# Designing a minibinder against a Streptomycetaceae methyltransferase

Our target is a methyltransferase from Streptomycetaceae, possibly a single domain of it.

Target sequence: MRRNDRWMEIILPRVIRRVVNGEVTQPGWMPRRWLTLVSGDVDLDAGIGAVWLVRRPGSARAETHTALIERCGEKWQDTGSGSASGGDLSGERLAAGGPGQVGMIELGGGAGVLSYAYRLQHRHPDFIGTAPWVGSNELQVAAEVDHLLVGGRRADVPRHGRLIVVWKSPSRGHVGVRPLIVAVGRDGSELSRIGPHDRMDSYTWARLDDQED

Starting binder: MLSVQIITTSDGEKFALIADESAKEQIKELAQEIKDDLEEDGDPNVVVEELEIPEGSELKAPGLKVPEL

Folding the sequences together gives this model.
């Protein structure tokens, strides 16, 4: 049973404000053992953002929280959030190809919703068929990867290799679809990619294909 | 006057919550929630201290982290 969550009323808005201003590192005044900001992302042109938090990481009461954020006029609003029990942030970032990190890019969780900002600005009769989709994905990224391109937009990878990325997809009556995500190495070369409907990145597919031969 | 809650963990880390008088009770409740959670998770003794400082004052101590308002 959830307690009255004062932190969501007081702390989460401050974390969101930091993230939409590009400050995606742990606030110094926030004890990591109580609440860790794993990752944040913002696409200012699209007016979208996301935060990935773990409450009391590694404890029996650990809880992972994500929030999807959208700019509505002059304000940023939490337009979709979720939580799940658990959250263990221990472990080092590993190279791809082993049991702890199989791919260059590994999908964790994700979410997608119809744009709330569009809903507020438009009372269109065919809202579901016209509104764009806004979504996020939680990723674990191998040590070789320098950054990601999320539909072409650069997303820097934190040292620990876990990040949340946001995306916005066209609204022409299609279901929202995660864009292509490309892993780029330190020398600028493409290391792997994971397409809109893939469960595994191209690096992993290639290794599995070789083994079947 | 600004209201302050200082949370000290058993390993000596110090964190501050600062608010004006209108949010004094809110940060007091949050500080207690943080203490209870950390103690439940195995910290043997978390200390919360309440104080007030004049507006424009600066809190300084080794290792103390202070939020922006």
């Amino acid at each position: 049973m959830r307690r009255n969550d004062r932190w969501m009323e007081i702390i989460l808005p401050r974390v969101i404000r930091r993230v939409v201003n590009g400050e995606v590192t742990q606030p110094g005044w926030m004890p990591r053992r109580w609440l860790t900001l794993v990752s944040g992302d913002v696409d200012l042109d699209a007016g979208i953002g996301a935060v990935w938090l773990v409450r009391r990481p590694g404890s029996a009461r650990a809880e992972t929280h994500t929030a999807l954020i959208e700019r509505c006029g002059e304000k940023w609003q939490d337009t979709g959030s979720g939580s799940a029990s658990g959250g263990d942030l221990s472990g080092e970032r590993l190279a791809a190809g082993g049991p702890g990190q199989v791919g260059m890019i590994e999908l964790g969780g994700g979410a997608g919703v119809l744009s709330y900002a569009y809903r507020l600005q438009h009372r269109h009769p065919d809202f579901i068929g016209t509104a764009p989709w806004v979504g996020s994905n939680e990723l674990q990224v191998a040590a070789e990867v320098d950054h990601l391109l999320v539909g072409g937009r650069r997303a820097d990878v934190p040292r620990h290799g876990r990040l949340i990325v946001v995306w916005k997809s066209p609204s022409r009556g299609h279901v929202g679809v995660r864009p292509l995500i490309v892993a780029v190495g330190r020398d600028g070369s493409e290391l792997s990619r994971i397409g809109p409907h893939d469960r595994m990145d191209s690096y992993t597919w290639a290794r599995l294909d070789d083994q079947e031969d | 006057m600004l209201s302050v809650q200082i949370i000290t963990t058993s390993d000596g880390e110090k964190f501050a919550l600062i608010a004006d008088e209108s949010a004094k009770e809110q940060i007091k409740e949050l500080a207690q929630e943080i203490k209870d959670d950390l103690e439940e998770d195995g910290d043997p003794n978390v200390v919360v201290e309440e104080l007030e400082i004049p507006e424009g004052s600066e809190l300084k101590a080794p290792g103390l982290k202070v939020p922006e308002l």

Every structure and outcome here is a computed prediction, and none is a laboratory measurement.

1. We begin with D11F and F15D, and with these the binder is predicted to grip the target worse. Its D11 has no steady contact, but F15 lies against the target's W29, M30 and P31. The variant has no reliable pose, so we can only suspect that aspartate suits this nonpolar patch poorly.

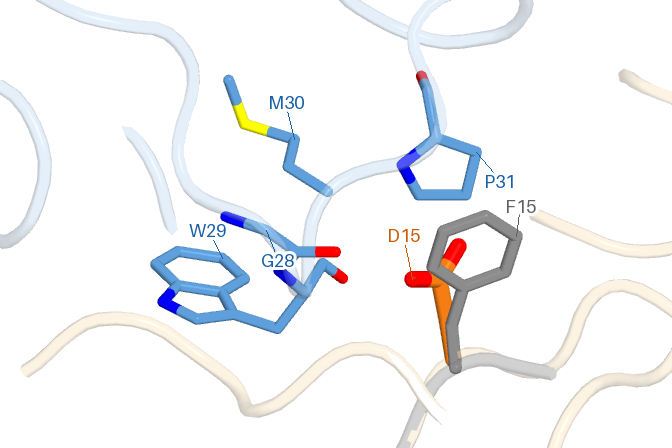
F15D, laid onto the earlier pose, beside target G28, W29, M30 and P31, with the old side chain gray, the new one orange and target residues blue. The close-ups each come from a single predicted structure, whose polar contacts are dashed; the discussion ignores those that don't recur across predictions.

2. The modeled complex suggests that L30Y, E33L, I34M and P67A together loosen binding. The binder's L30 nestles among target R6, W7, I10, I11 and W34, whereas tyrosine leaves R6, W7 and W34 and reaches R14 and W29. Binder L33 trades a salt bridge to target R55 for packing on R6 and W7, M34 adds target P31, and A67 stays on target W29. The pose shifts, perhaps to fit the larger ring, and the binder's D37 and D41 lose their salt bridges to target R56.

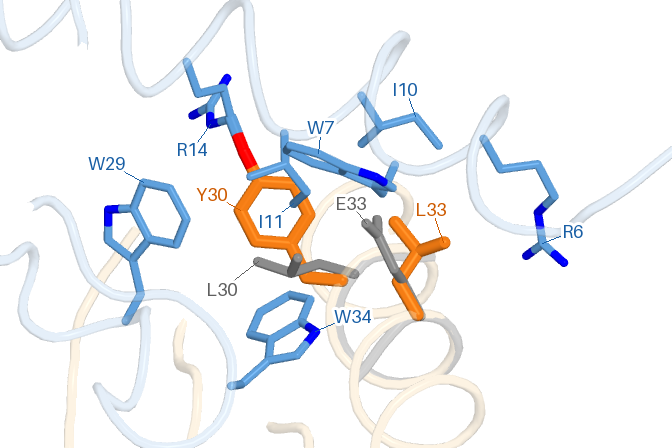
L30Y and E33L, with the old binder laid onto the new pose, among target R6, W7, I10, I11, R14, W29 and W34.

3. Introduced into the binder, L69V gives a predicted affinity that is about the same. The terminal leucine only grazes target R17, and valine has no steady contact, so there seems little to lose. We keep the starting design as the parent sequence.

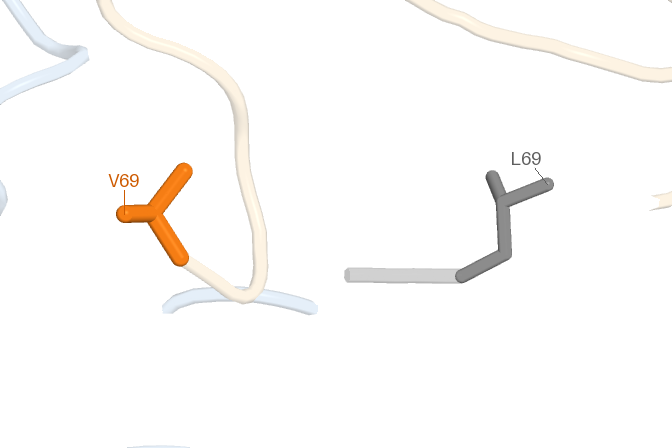
L69V, with the old binder laid onto the new pose and no target residue close enough to draw.

4. If T9K, D11E, E29R and L69F were made, binding would probably be severely compromised. Of the original residues, only E29 holds the target firmly, through a salt bridge to R6. Arginine there would set like charges together, but with several substitutions and no dependable pose, that remains a guess.

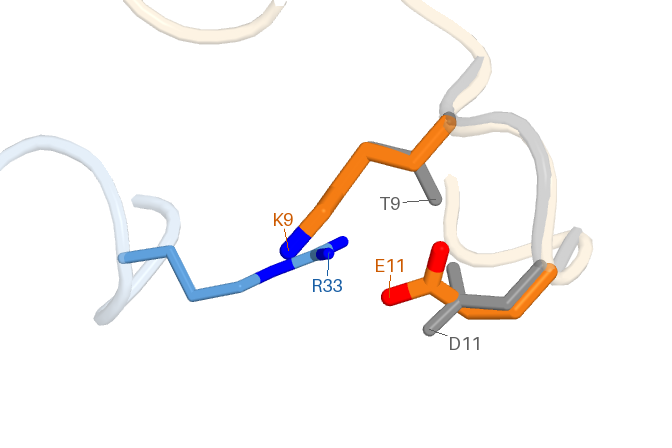
D11E and T9K, laid onto the earlier pose, near target R33.

5. With E40Q and E68S, the binder is predicted to grip far worse, and no trustworthy pose emerges. The binder's E40 forms salt bridges with target R56 and R61, while E68 only brushes target R14 and W29. Losing the charge that faces those loop arginines is the likelier cause, though neither substitution is tried alone.

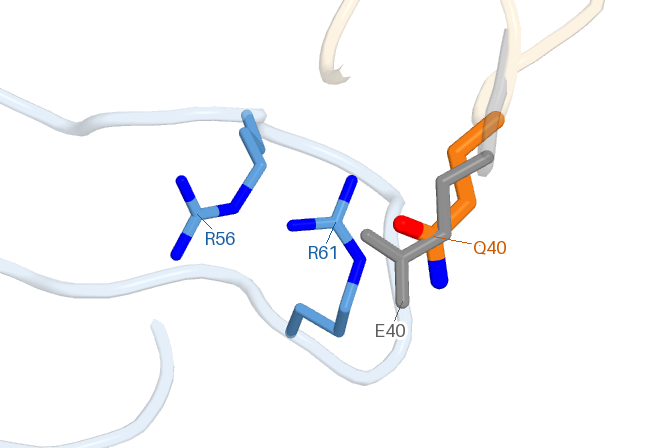
E40Q beside target R56 and R61.

6. The modeled complex suggests that L17F and E33Q tighten binding greatly. The binder's L17 has no steady contact, but phenylalanine reaches target I11. Its E33 pairs with target R55 yet sits near the like-charged D5, whereas glutamine rests against target R3 and hydrogen-bonds to its backbone. Binder Q26 also settles on target R6. Added nonpolar contact and relief of repulsion may both help, and this pair enters the parent sequence.

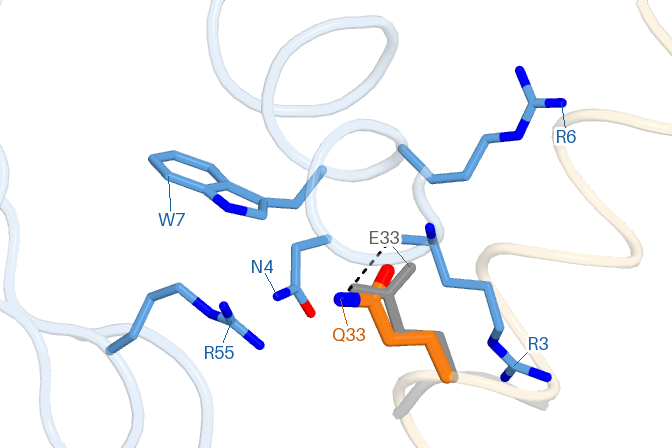
E33Q among target R3, N4, R6, W7 and R55.

7. Introduced on its own, E13R gives a predicted affinity that is compromised. The binder's E13 makes a salt bridge with target R33, and arginine finds no steady partner. Presumably the reversal replaces attraction with repulsion, which new contacts elsewhere with target M30 and R14 do not offset.

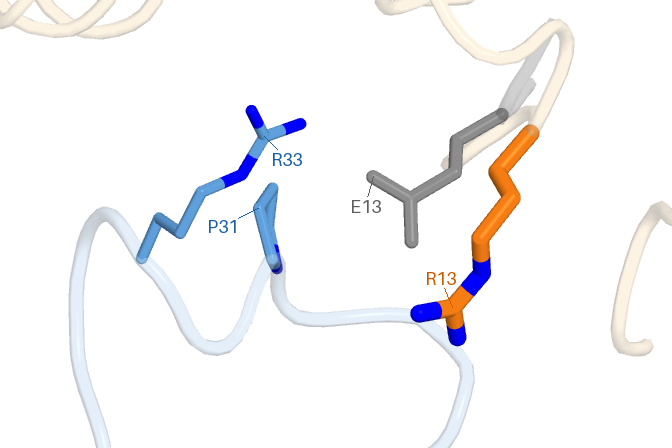
E13R near target P31 and R33.

8. If D11K were made, binding would probably be improved. In the current parent sequence, D11 forms a salt bridge with target R33, and lysine instead lies against that arginine. The binder's E13 gains contact with target P31, while its Q33 loses the backbone hydrogen bond to R3. These contacts do not readily explain why giving up a salt bridge helps. We carry K11 forward.

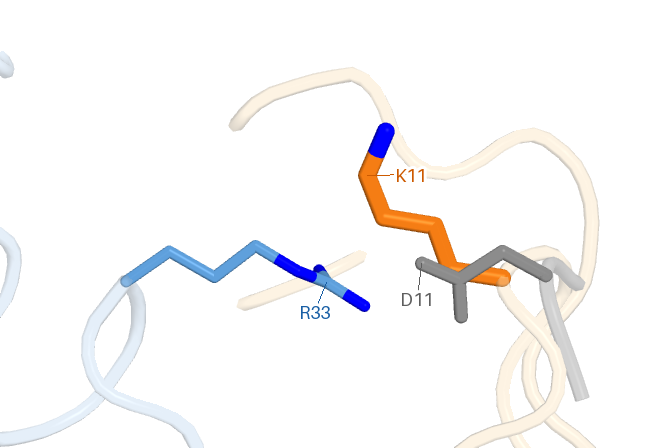
D11K beside target R33.

9. With E29K, L38V, D43F and L69F, the binder is predicted to grip far worse. Binder K29 puts a positive charge beside target R6, where glutamate made a salt bridge. The shorter V38 hardly reaches target R33 and W34, and F43 replaces a salt bridge to R33 with packing. F69 gains a hold on target R14, but the lost charge pairs and thinner packing plausibly outweigh it.

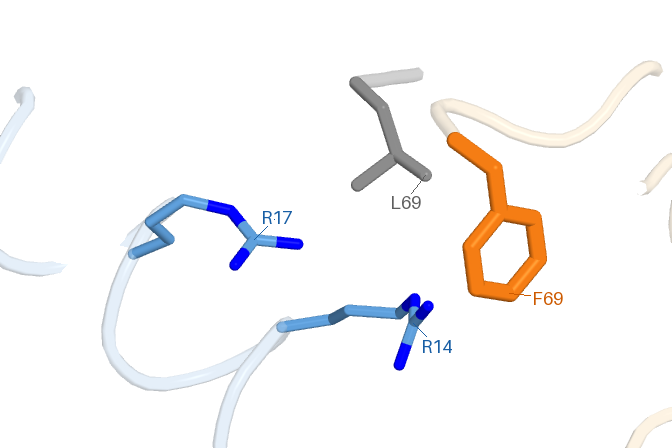
L69F near target R14 and R17.

10. The modeled complex suggests that L30E and D41E loosen binding greatly, leaving no credible pose. D41E keeps the charge that pairs with target R56 and only lengthens the side chain. L30E puts a carboxylate against target W7, I10, I11 and W34, and burying a charge there is the more likely culprit.

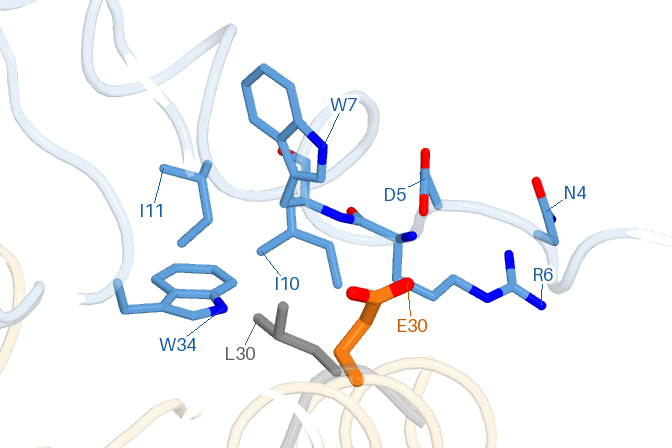
L30E, laid onto the earlier pose, among target N4, D5, R6, W7, I10, I11 and W34.

11. Introduced together, T9Y and E13S give a predicted affinity that is roughly conserved. The binder's T9 scarcely meets target R33, while tyrosine lies on P31. Serine gives up E13's contacts with both, and binder K11, L38 and D43 also let go of R33. New packing may compensate, so the E13 salt bridge appears dispensable in this setting. The parent sequence is unchanged.

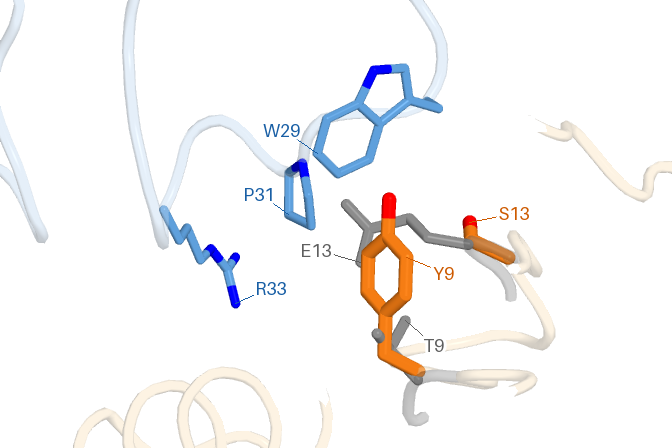
T9Y and E13S near target W29, P31 and R33.

12. If Q26H and L30I were made, binding would probably be much weaker. Where Q26 rests on target R6, histidine hydrogen-bonds to it and touches I10. Isoleucine keeps most of L30's neighbors but misses target W34, and binder K11, E13 and P67 each lose a contact. The shape of leucine may matter as well as its hydrophobicity, although the histidine could share the blame.

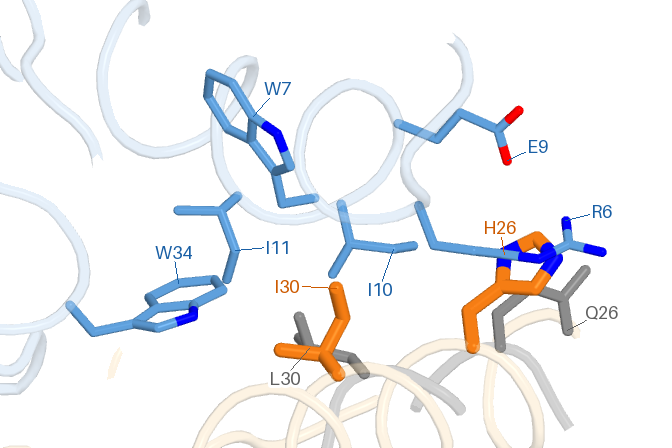
L30I and Q26H among target R6, W7, E9, I10, I11 and W34.

13. With K65N, the binder is predicted to grip worse. Both side chains sit against target G28 and W29, and asparagine even adds a hydrogen bond to the G28 backbone, so the contacts do not explain the loss. Lysine's long chain may simply cover the tryptophan ring better.

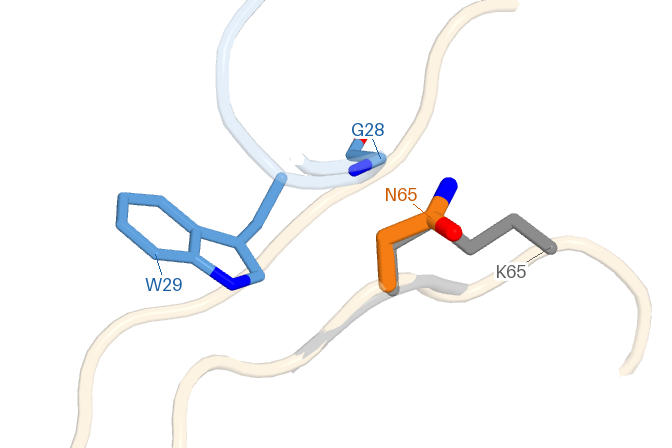
K65N beside target G28 and W29.

14. The modeled complex suggests that D36E, D37Y, L38Q and L69V loosen binding sharply. The binder's D37 hydrogen-bonds to target W34 and forms salt bridges with R55 and R56, and tyrosine exchanges all this for packing on W7 and R56. Binder Q38 hydrogen-bonds to W34 but leaves R33, E36 gains a salt bridge to target R3, and V69 stays peripheral. Binder L30 also slips off target W34. Losing the aspartate is a plausible main cost.

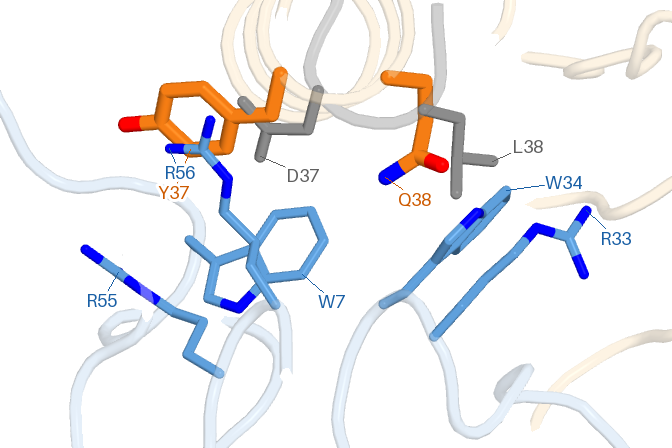
D37Y and L38Q among target W7, R33, W34, R55 and R56.

15. Introduced together, F15Y, A23M, I34M and P67L give a predicted affinity that is improved. Binder Y15 keeps the ring contact with target W29 and P31, and L67 keeps proline's partners, R14 and W29. Binder M23 reaches target I10, which alanine did not, and M34 touches target P31 as well as W34. The binder's F17 moves from target I11 to W34, and L69 gains I10. Broader nonpolar coverage may explain the gain, though I34M also appears in the weaker variant of trial 2, and no single substitution can take the credit. We keep all four.

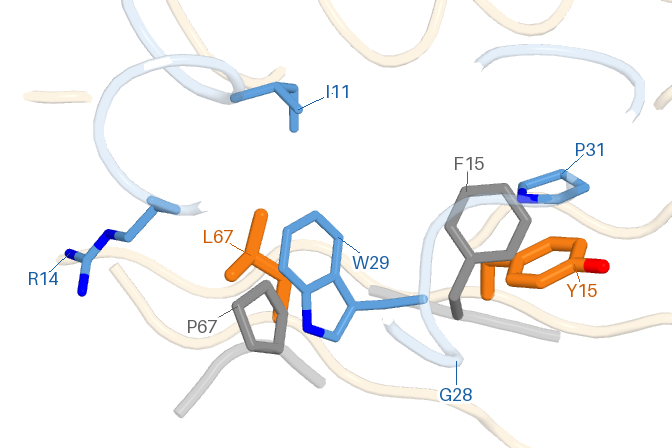
F15Y and P67L among target I11, R14, G28, W29 and P31.

That gives us the best design of the run, carrying D11K, F15Y, L17F, A23M, E33Q, I34M and P67L. Its interface is modeled with confidence, and it is predicted to bind far better than the start.

Final binder: MLSVQIITTSKGEKYAFIADESMKEQIKELAQQMKDDLEEDGDPNVVVEELEIPEGSELKAPGLKVLEL

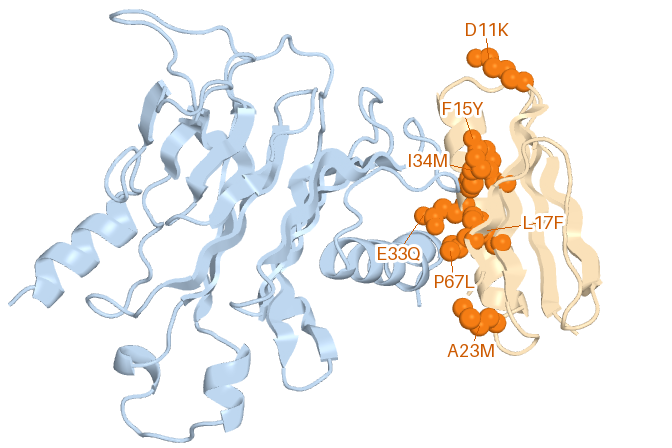
The whole final complex, with the target pale blue, the binder pale orange and side chains that differ from the start as orange spheres.

So what does this target want? The predictions favor a nonpolar center, with binder L30 against target W7, I10, I11 and W34, and with F17, M23, M34 and L38 packing around it. Over the target loop bearing W29 and P31, they favor an aromatic ring at binder position 15, lysine at 65 and, in the best combination, leucine at 67. They also favor acids facing the target's arginines: binder E29 at R6, D37 at R55 and R56, E40 at R56 and R61, and D41 at R56. More acid is not always preferred, since lysine wins at binder position 11, and neutral glutamine at 33 belongs to the largest predicted gain.

The predictions argue against arginine at binder position 13 and asparagine at 65. More tentatively, because these come in combinations, they argue against replacing L30, putting an acid at 15 or a positive charge at 29, and removing the charge at 37 or 40.